# A Minibinder at the Surface of a TlpA Family Disulfide Reductase

The target was a TlpA family protein disulfide reductase from Geodermatophilaceae.

Target sequence: MGSDQGGLPDLQLPCLGAGPDVSLTHLAGRPTLINLWASWCGPCREEMPLLQDAFEEDGDQIRFLGIVTRDEPSVAIDFASTIGADYPHAVDTDGALLDALGVPGLPVTLAVDASGRIVAKQIGQMDASELASLMDALMETPPTEGPTR

Starting minibinder: QYYKYTEEELRNAARYMYLELRRKYSPEEIEEMSVEEFKRRYGDIYDVFRQMTPEQVEEIAEELLREYGGEGLEEFRRLIEEIASQ

Predicted starting complex, target first:
């Protein structure tokens, strides 16, 4: 089978608000769309309604998870409430996930399959077409089995 | 890069960055941080601070003083002022 490359880092992040911690290595079982954002990130705010619309349409099939990145949790709670981003969020105040991805900044959206592997990502603000591409990657038939694991 | 940040975004970035720097560094270490080092570590937030006016820096610094006290605040204010003067 494949390698550990393309998996999420071993991070355990507090829930935004009340709830249990989220372990990024324990998302297996469902495809997951992960969106890294911050309340000070204007492009993040502009795209989040698209994510909420997708969550309302496909949230039964795909897990949605926001990652509040390099932001104060109390401010982020108010921000998410104001936007109406009703899917669950976790907190990464130090930005450890963003650093592990090695990408230049926010927003970042990851398509993570049911086995916990990153199968696609969008760096920077998404439009509806780009979000649809990520969603399609999560809903496609699994690829033909590769060589060894 | 062209995005005009709102006052709320400016305030939120400044709050996070002040608390983060205060948690990680002494006031002296904040004073010694160059704009280039800040930009390298916190590029997205650097872009936000670059849009602040002197009036906004002053207003936000007063809010931070009121909420969190003044440790490291003058050093942080100077750093933002230097960034905003680009």
């Amino acid at each position: 089978m494949g390698s550990d490359q393309g998996g999420l880092p071993d991070l355990q992040l507090p829930c935004l608000g009340a709830g249990p911690d989220v372990s990024l290595t324990h998302l297996a079982g469902r495809p997951t769309l992960i969106n890294l954002w911050a309340s000070w990130c204007g492009p993040c705010r502009e795209e989040m309604p698209l994510l909420q619309d997708a969550f309302e349409e496909d949230g039964d099939q795909i897990r949605f998870l926001g990652i509040v990145t390099r932001d104060e949790p109390s401010v982020a709670i108010d921000f998410a409430s104001t936007i109406g981003a009703d899917y669950p969020h976790a907190v990464d105040t130090d930005g450890a996930l963003l650093d592990a991805l090695g990408v230049p900044g926010l927003p970042v959206t990851l398509a993570v399959d049911a086995s916990g592997r990153i199968v696609a990502k969008q760096i920077g603000q998404m439009d509806a077409s780009e979000l649809a591409s990520l969603m399609d990657a999560l809903m496609e038939t699994p690829p033909t089995e590769g060589p060894t694991r | 890069q062209y995005y005009k940040y709102t006052e709320e975004e400016l305030r939120n970035a400044a709050r996070y960055m002040y608390l983060e720097l205060r948690r990680k560094y002494s006031p002296e270490e904040i004073e010694e941080m160059s704009v280039e080092e800040f930009k390298r570590r916190y590029g997205d937030i650097y872009d936000v601070f670059r849009q602040m006016t002197p009036e906004q820096v002053e207003e936000i610094a007063e809010e931070l003083l009121r909420e969190y006290g003044g440790e490291g605040l003058e050093e942080f204010r100077r750093l933002i002022e230097e960034i905003a003067s680009q």

All structures and all changes in binding described here were predicted by computation, and none was confirmed by measurement.

## The first and fourth helices at target W40

Round 1 applied N12S+Y16F+D44A to the binder and lowered predicted affinity, so the starting design remained the current lead. Binder N12 had hydrogen-bonded to target S39, Y16 to the backbone of target T93, and D44 to the backbone of target L106, while also forming a salt bridge with target R70. The variant could not be placed reliably, perhaps because it shortened or removed all these polar groups at once.

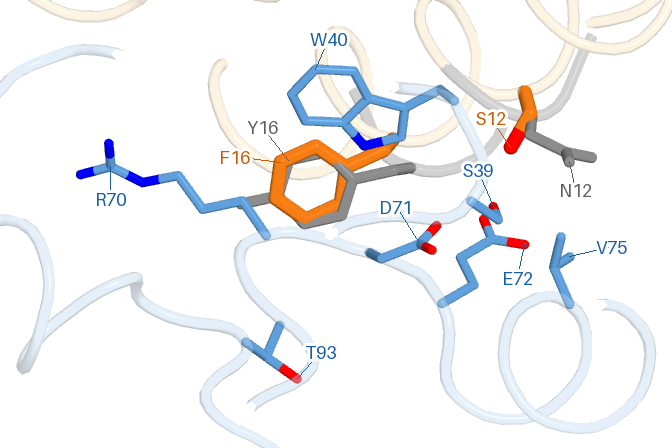
Y16F and N12S near target S39, W40, R70 and T93, with old side chains gray, new ones orange and target residues blue. Here and below, any dashes link polar atoms that lie close in one sampled model; the text goes by what most predictions agree on, which may be fewer bonds.

With E9D+I45L+S85A, round 2 gave a better predicted binder, which became the current lead. The shorter D9 kept the salt bridge to target R45, and both D9 and L45 still lay against target W40. Binder V48 now joined them on that ring, while position 85 made no lasting contact. A snugger fit around the tryptophan may explain the gain.

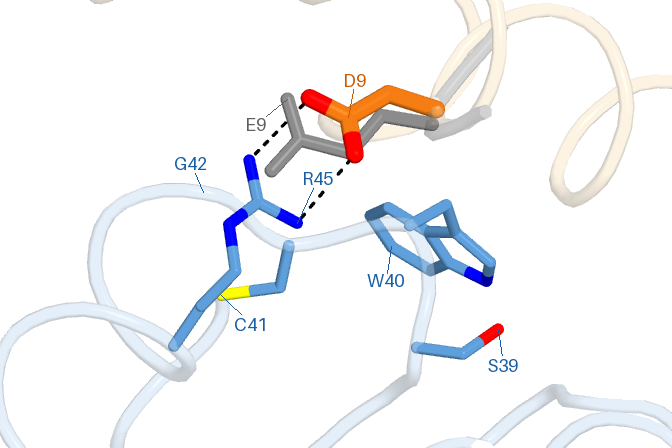
E9D beside target W40 and R45.

Predicted binding was greatly reduced by A13L+Y16H+V48A in round 3, and no dependable complex emerged. Binder A13 and V48 had both touched target W40, so leucine may have crowded the ring where alanine left a gap. Histidine also had less reach than the tyrosine that had bonded to target T93.

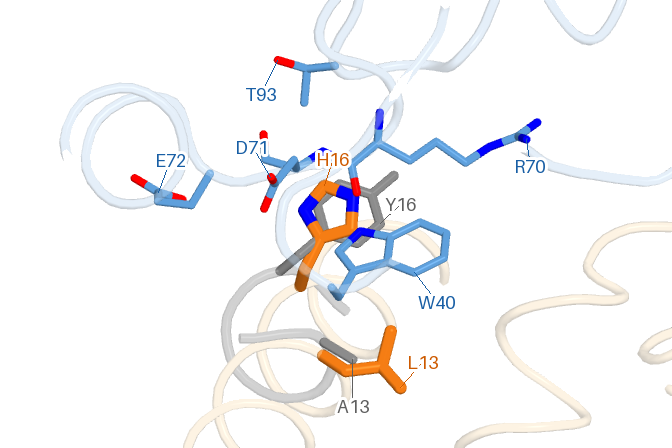
Y16H and A13L near target W40, R70 and T93.

Round 4, Y3S+D44H, was far inferior by the score. Binder Y3, in the opening loop, had covered target G42 and P43 and hydrogen-bonded to target R45; serine held none of this. H44 added a contact with target L98, but that apparently could not offset the losses.

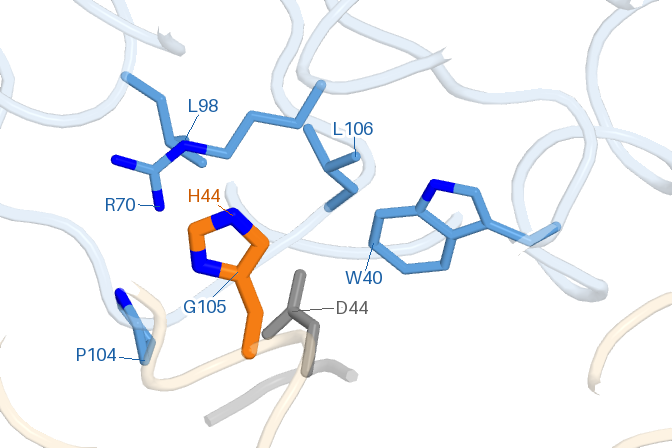
D44H among target W40, L98 and G105.

The D9V+R41Q variant of round 5 was predicted to bind much more weakly. V9 still touched target W40 but could not pair with target R45, and binder Y16 lost its bond to target T93. Binder R41 had only grazed target R70, so the missing salt bridge was the likelier cause.

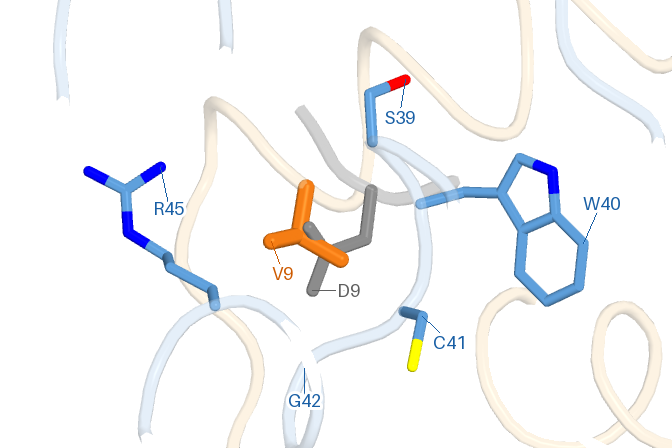
D9V next to target W40 and R45.

## The edges at target P43 and E72

Round 6 introduced T6Q+L19Y+V48M, and predicted affinity was lower. Q6 reached target R45, Y19 extended from target E72 to P73, and M48 stayed on target W40. However, binder D9 left that tryptophan and Y16 again lost its backbone bond. The larger side chains may have bought peripheral contacts by shifting the first helix.

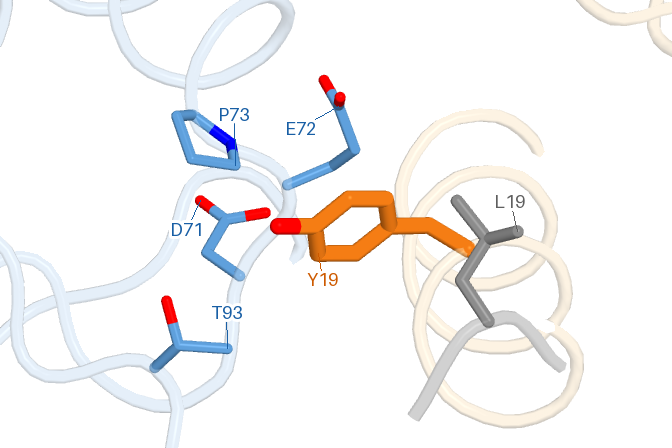
L19Y beside target E72 and P73.

Y3F+K24E+L45F made a much poorer predicted binder in round 7. F3 still covered target G42 and P43 and also touched E46, but lacked the hydroxyl to bond with target R45. E24 gave up lysine's faint contact with target D94, while F45 reached beyond target W40 to R70. The lost bond, added negative charge or extra bulk could each have contributed.

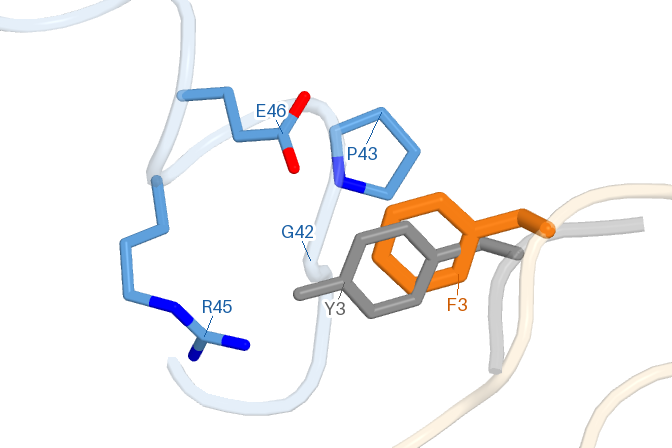
Y3F against target G42, P43, R45 and E46.

## The surface from target R70 to L106

In round 8, D9E+Y16Q+E20Y sharply reduced predicted binding and left the binder's position uncertain. Glutamate at 9 had been tolerated in the starting design, and Y20 removed a negative charge near target D94. Suspicion therefore fell on Q16, which lacked the ring that had rested on target R70, D71 and T93.

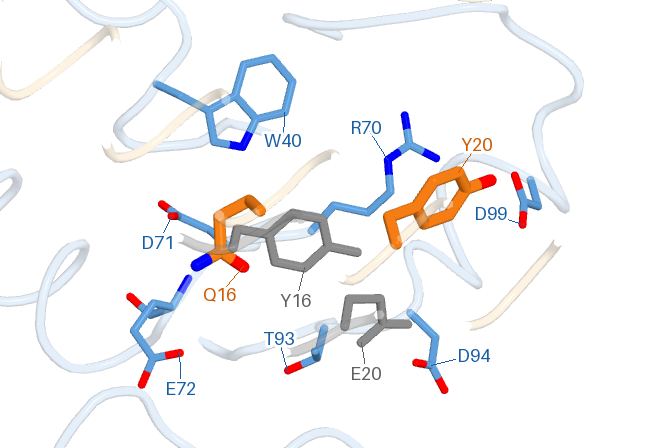
Y16Q and E20Y near target R70, D71, T93 and D94.

Predicted affinity was also far lower after round 9, L19R+D44Y, with no trustworthy arrangement of the chains. Binder L19 had lain against target E72, and D44 against target W40 and G105. Arginine offered a complementary charge, but it may have fitted poorly, or tyrosine may have been too large for its site.

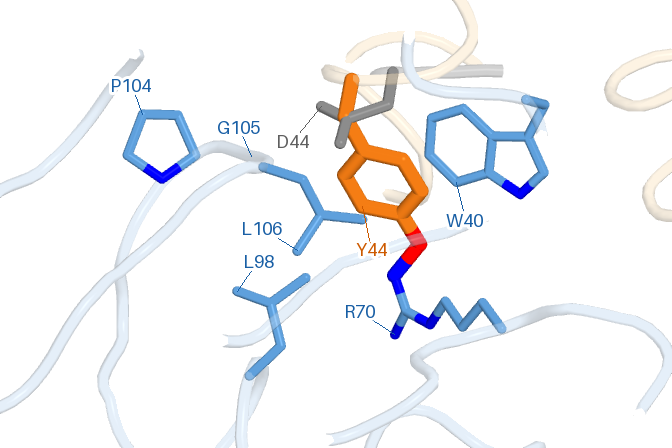
D44Y near target W40, G105 and L106.

Round 10 combined Y16E+E20A+R23Y and was predicted to bind far more weakly, again without a settled complex. Although A20 removed a possible repulsion, E16 replaced an aromatic ring with an acid beside target D71. Y23 also sacrificed the salt bridge between binder R23 and target E72.

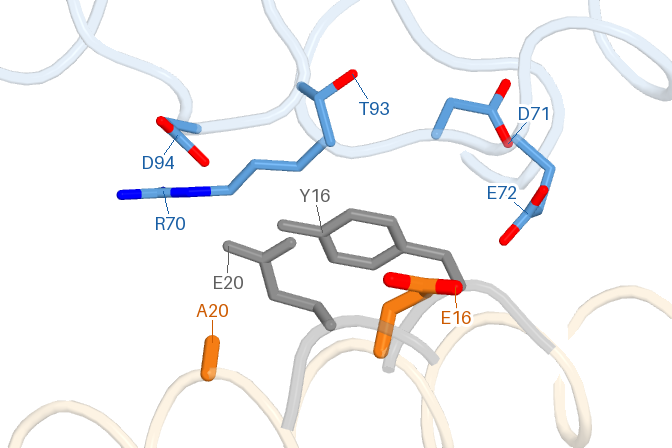
Y16E and E20A near target D71, E72 and D94.

The R15N+D44N pair in round 11 proved greatly inferior by the score. N44 kept aspartate's contacts and bonded to the backbone of target L106. On the first helix, though, the long R15 had stretched across target E72 and V75, which asparagine scarcely reached, and this probably outweighed the added bond.

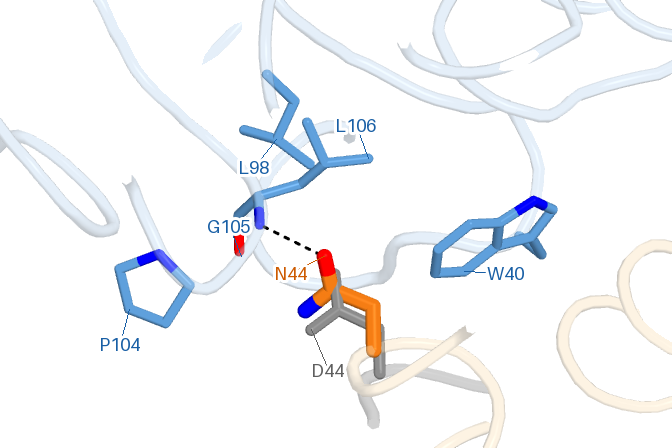
D44N beside target W40, G105 and L106.

Round 12 made the swaps E20Y+D44I+E59R; predicted binding was improved, and the variant became the current lead. Binder E20 had faced the like charge of target D94, whereas Y20 hydrogen-bonded to it and lay against it and T93. I44 nestled among target W40, R70, L98 and L106, a largely nonpolar setting suited to isoleucine. Binder Y16 gained a hydrogen bond to target R70, which Y42 and L45 now touched too. R59 stayed outside the interface, so the other two swaps plausibly drove the gain, though neither was tested alone.

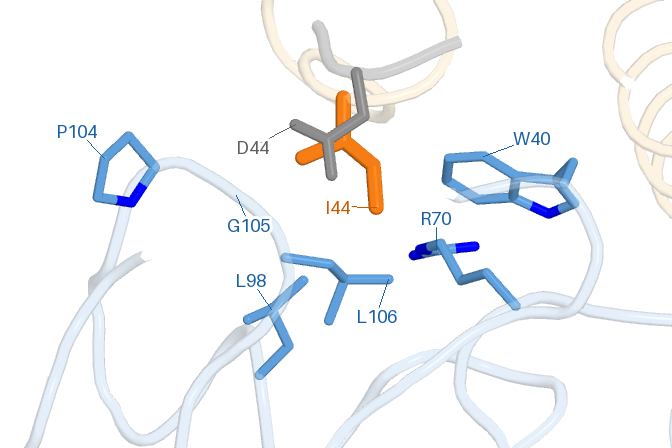
D44I among target W40, R70, L98 and L106.

## The contacts around target E72 and T93

D9S+Y16A+L19R, in round 13, gave much lower predicted affinity and no reliable binding mode. Serine removed the charge that paired with target R45, and alanine removed the ring and hydroxyl that engaged target R70 and T93. Arginine also displaced the leucine on target E72, so the first helix was altered at widely spaced anchors.

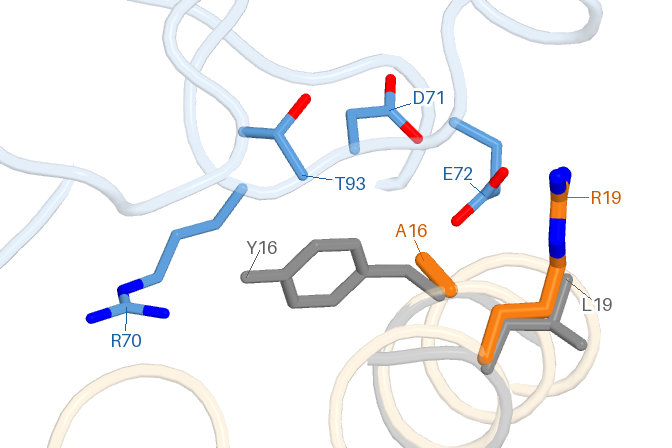
Y16A and L19R near target R70, E72 and T93, with the variant laid onto the earlier design's pose.

Round 14 yielded a far poorer predicted binder from Y16R+L19Y+Y42E, and its placement was unresolved. Binder Y16 and loop residue Y42 had both leaned on target R70. Both rings were now gone, and R16 may have been repelled by that arginine. Y19 seemed a less likely cause, having allowed a defined complex in round 6.

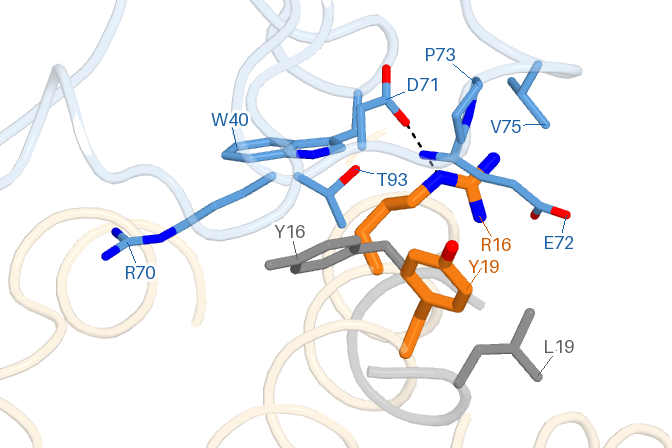
Y16R and L19Y near target R70, E72 and P73.

Predicted binding fell steeply with R23K+Y42R in round 15. Despite keeping the charge, the shorter K23 did not maintain the salt bridge to target E72. R42 hardly met target R70, and binder Y16 lost its hydrogen bond to that residue. Y42 may have helped hold the target arginine in place.

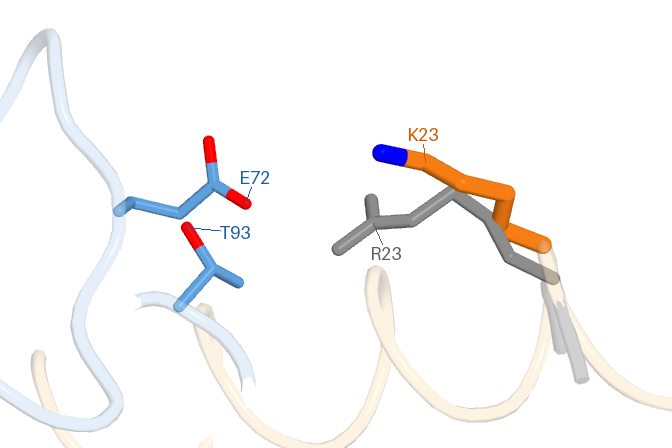
R23K near target E72 and T93.

For N12T+R15Y+Y20R, round 16, the prediction was much weaker binding with no credible pose. Binder N12 had touched target W40 and V75, R15 had lain on target E72, and Y20 had bonded to target D94. R20 could in principle have paired with that aspartate, but the opposite charges did not rescue this combination.

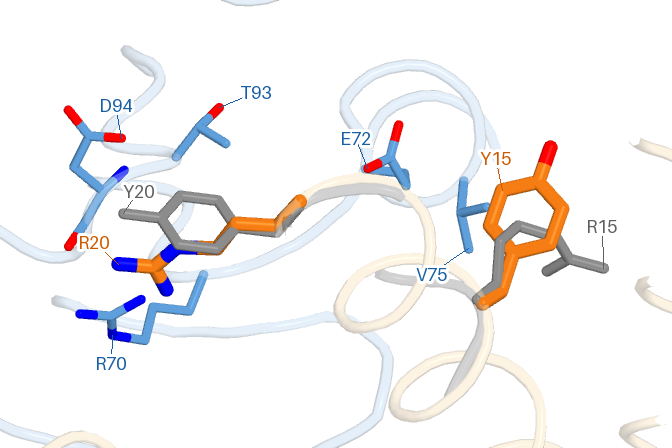
Y20R and R15Y near target E72, T93 and D94, with the variant laid onto the earlier design's pose.

Round 17, D9E+Y16A+I44D, left predicted affinity far lower. E9 kept the salt bridge to target R45 but left W40, and A16 only brushed its target neighbors. D44 bonded to the backbone of target L106 while giving up isoleucine's contacts with R70 and L98. Binder Y20 lost its bond to target D94, and binder R23 switched from target E72 to D94, suggesting that the region rearranged without the ring at 16.

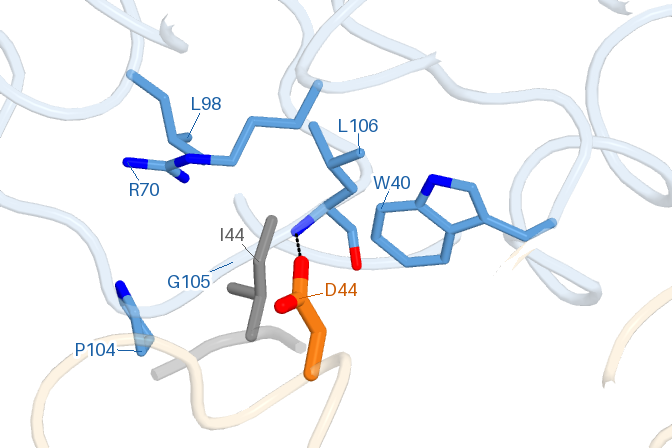
I44D near target W40, L98, G105 and L106.

## The binder's loops and fourth helix

The M33L+D47P variant of round 18 was predicted to bind more tightly and became the current lead. Neither the loop position 33 nor position 47 in the fourth helix touched the target steadily, before or after. Binder R15 regained target V75 while L45 left target R70. These contacts did not explain the gain, which may have arisen within the binder's own fold.

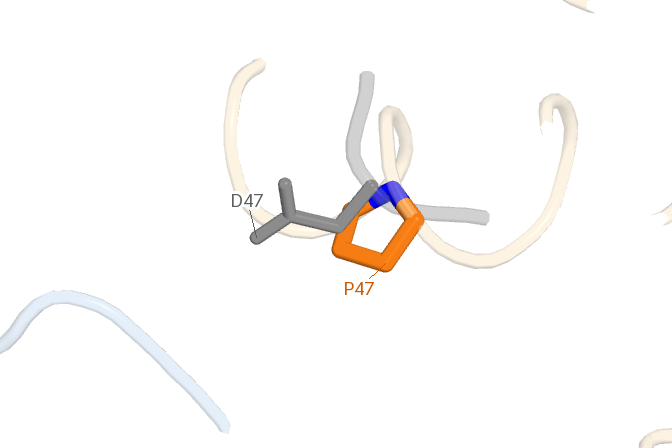
D47P, with no target residue close enough to be drawn.

In round 19, Y3N+L19Y+L45N greatly reduced predicted binding, and the complex was poorly defined. Asparagines replaced the ring on target G42 and P43 and the leucine on target W40, while Y19 added bulk by target E72. Small polar side chains were probably poor substitutes on those nonpolar patches.

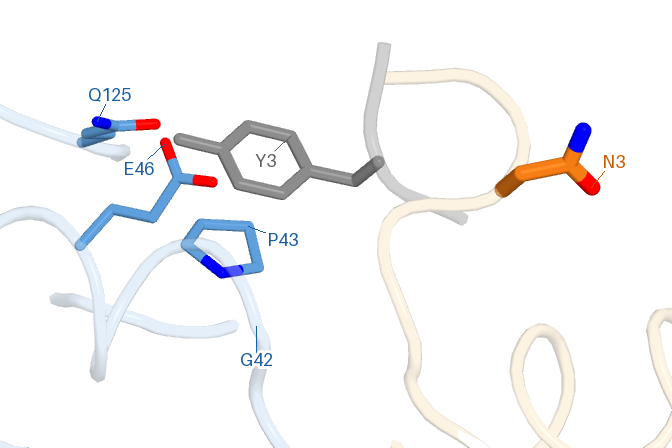
Y3N near target G42 and P43, with the variant laid onto the earlier design's pose.

## What the target favors

The best design came from round 18 and carried E9D+E20Y+M33L+D44I+I45L+D47P+E59R+S85A. It was a far better predicted binder than the start, with a confidently modelled interface.

Final sequence: QYYKYTEEDLRNAARYMYLYLRRKYSPEEIEELSVEEFKRRYGILYPVFRQMTPEQVERIAEELLREYGGEGLEEFRRLIEEIAAQ

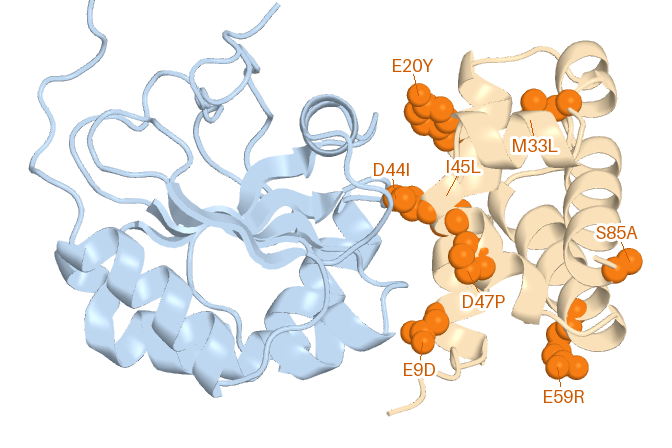
The whole final complex, with the target pale blue, the binder pale orange and side chains that differ from the start as orange spheres.

The predictions favored enclosing target W40 with compact nonpolar side chains at binder A13, I44, L45 and V48, with I44 also reaching target L98 and L106. At the edge of this patch, they favored an acid at binder position 9 for target R45, and tyrosine at 3 over target G42 and P43.

Around target R70, T93 and D94, the preference was for binder tyrosines at 16, 20 and 42. Their rings supplied packing, and Y16 and Y20 added hydrogen bonds. Every variant lacking Y16 fared worse, though each carried other swaps too. Along target E72 and V75, the predictions favored keeping binder N12, R15, L19 and R23.

They disfavored an acid facing target D94, arginine crowding target R70, and shorter replacements for the binder's interface tyrosines and arginines. Extra peripheral contacts did not pay when central ones were lost. Because swaps always came in groups, these preferences are inferences about combinations rather than proof for any single residue.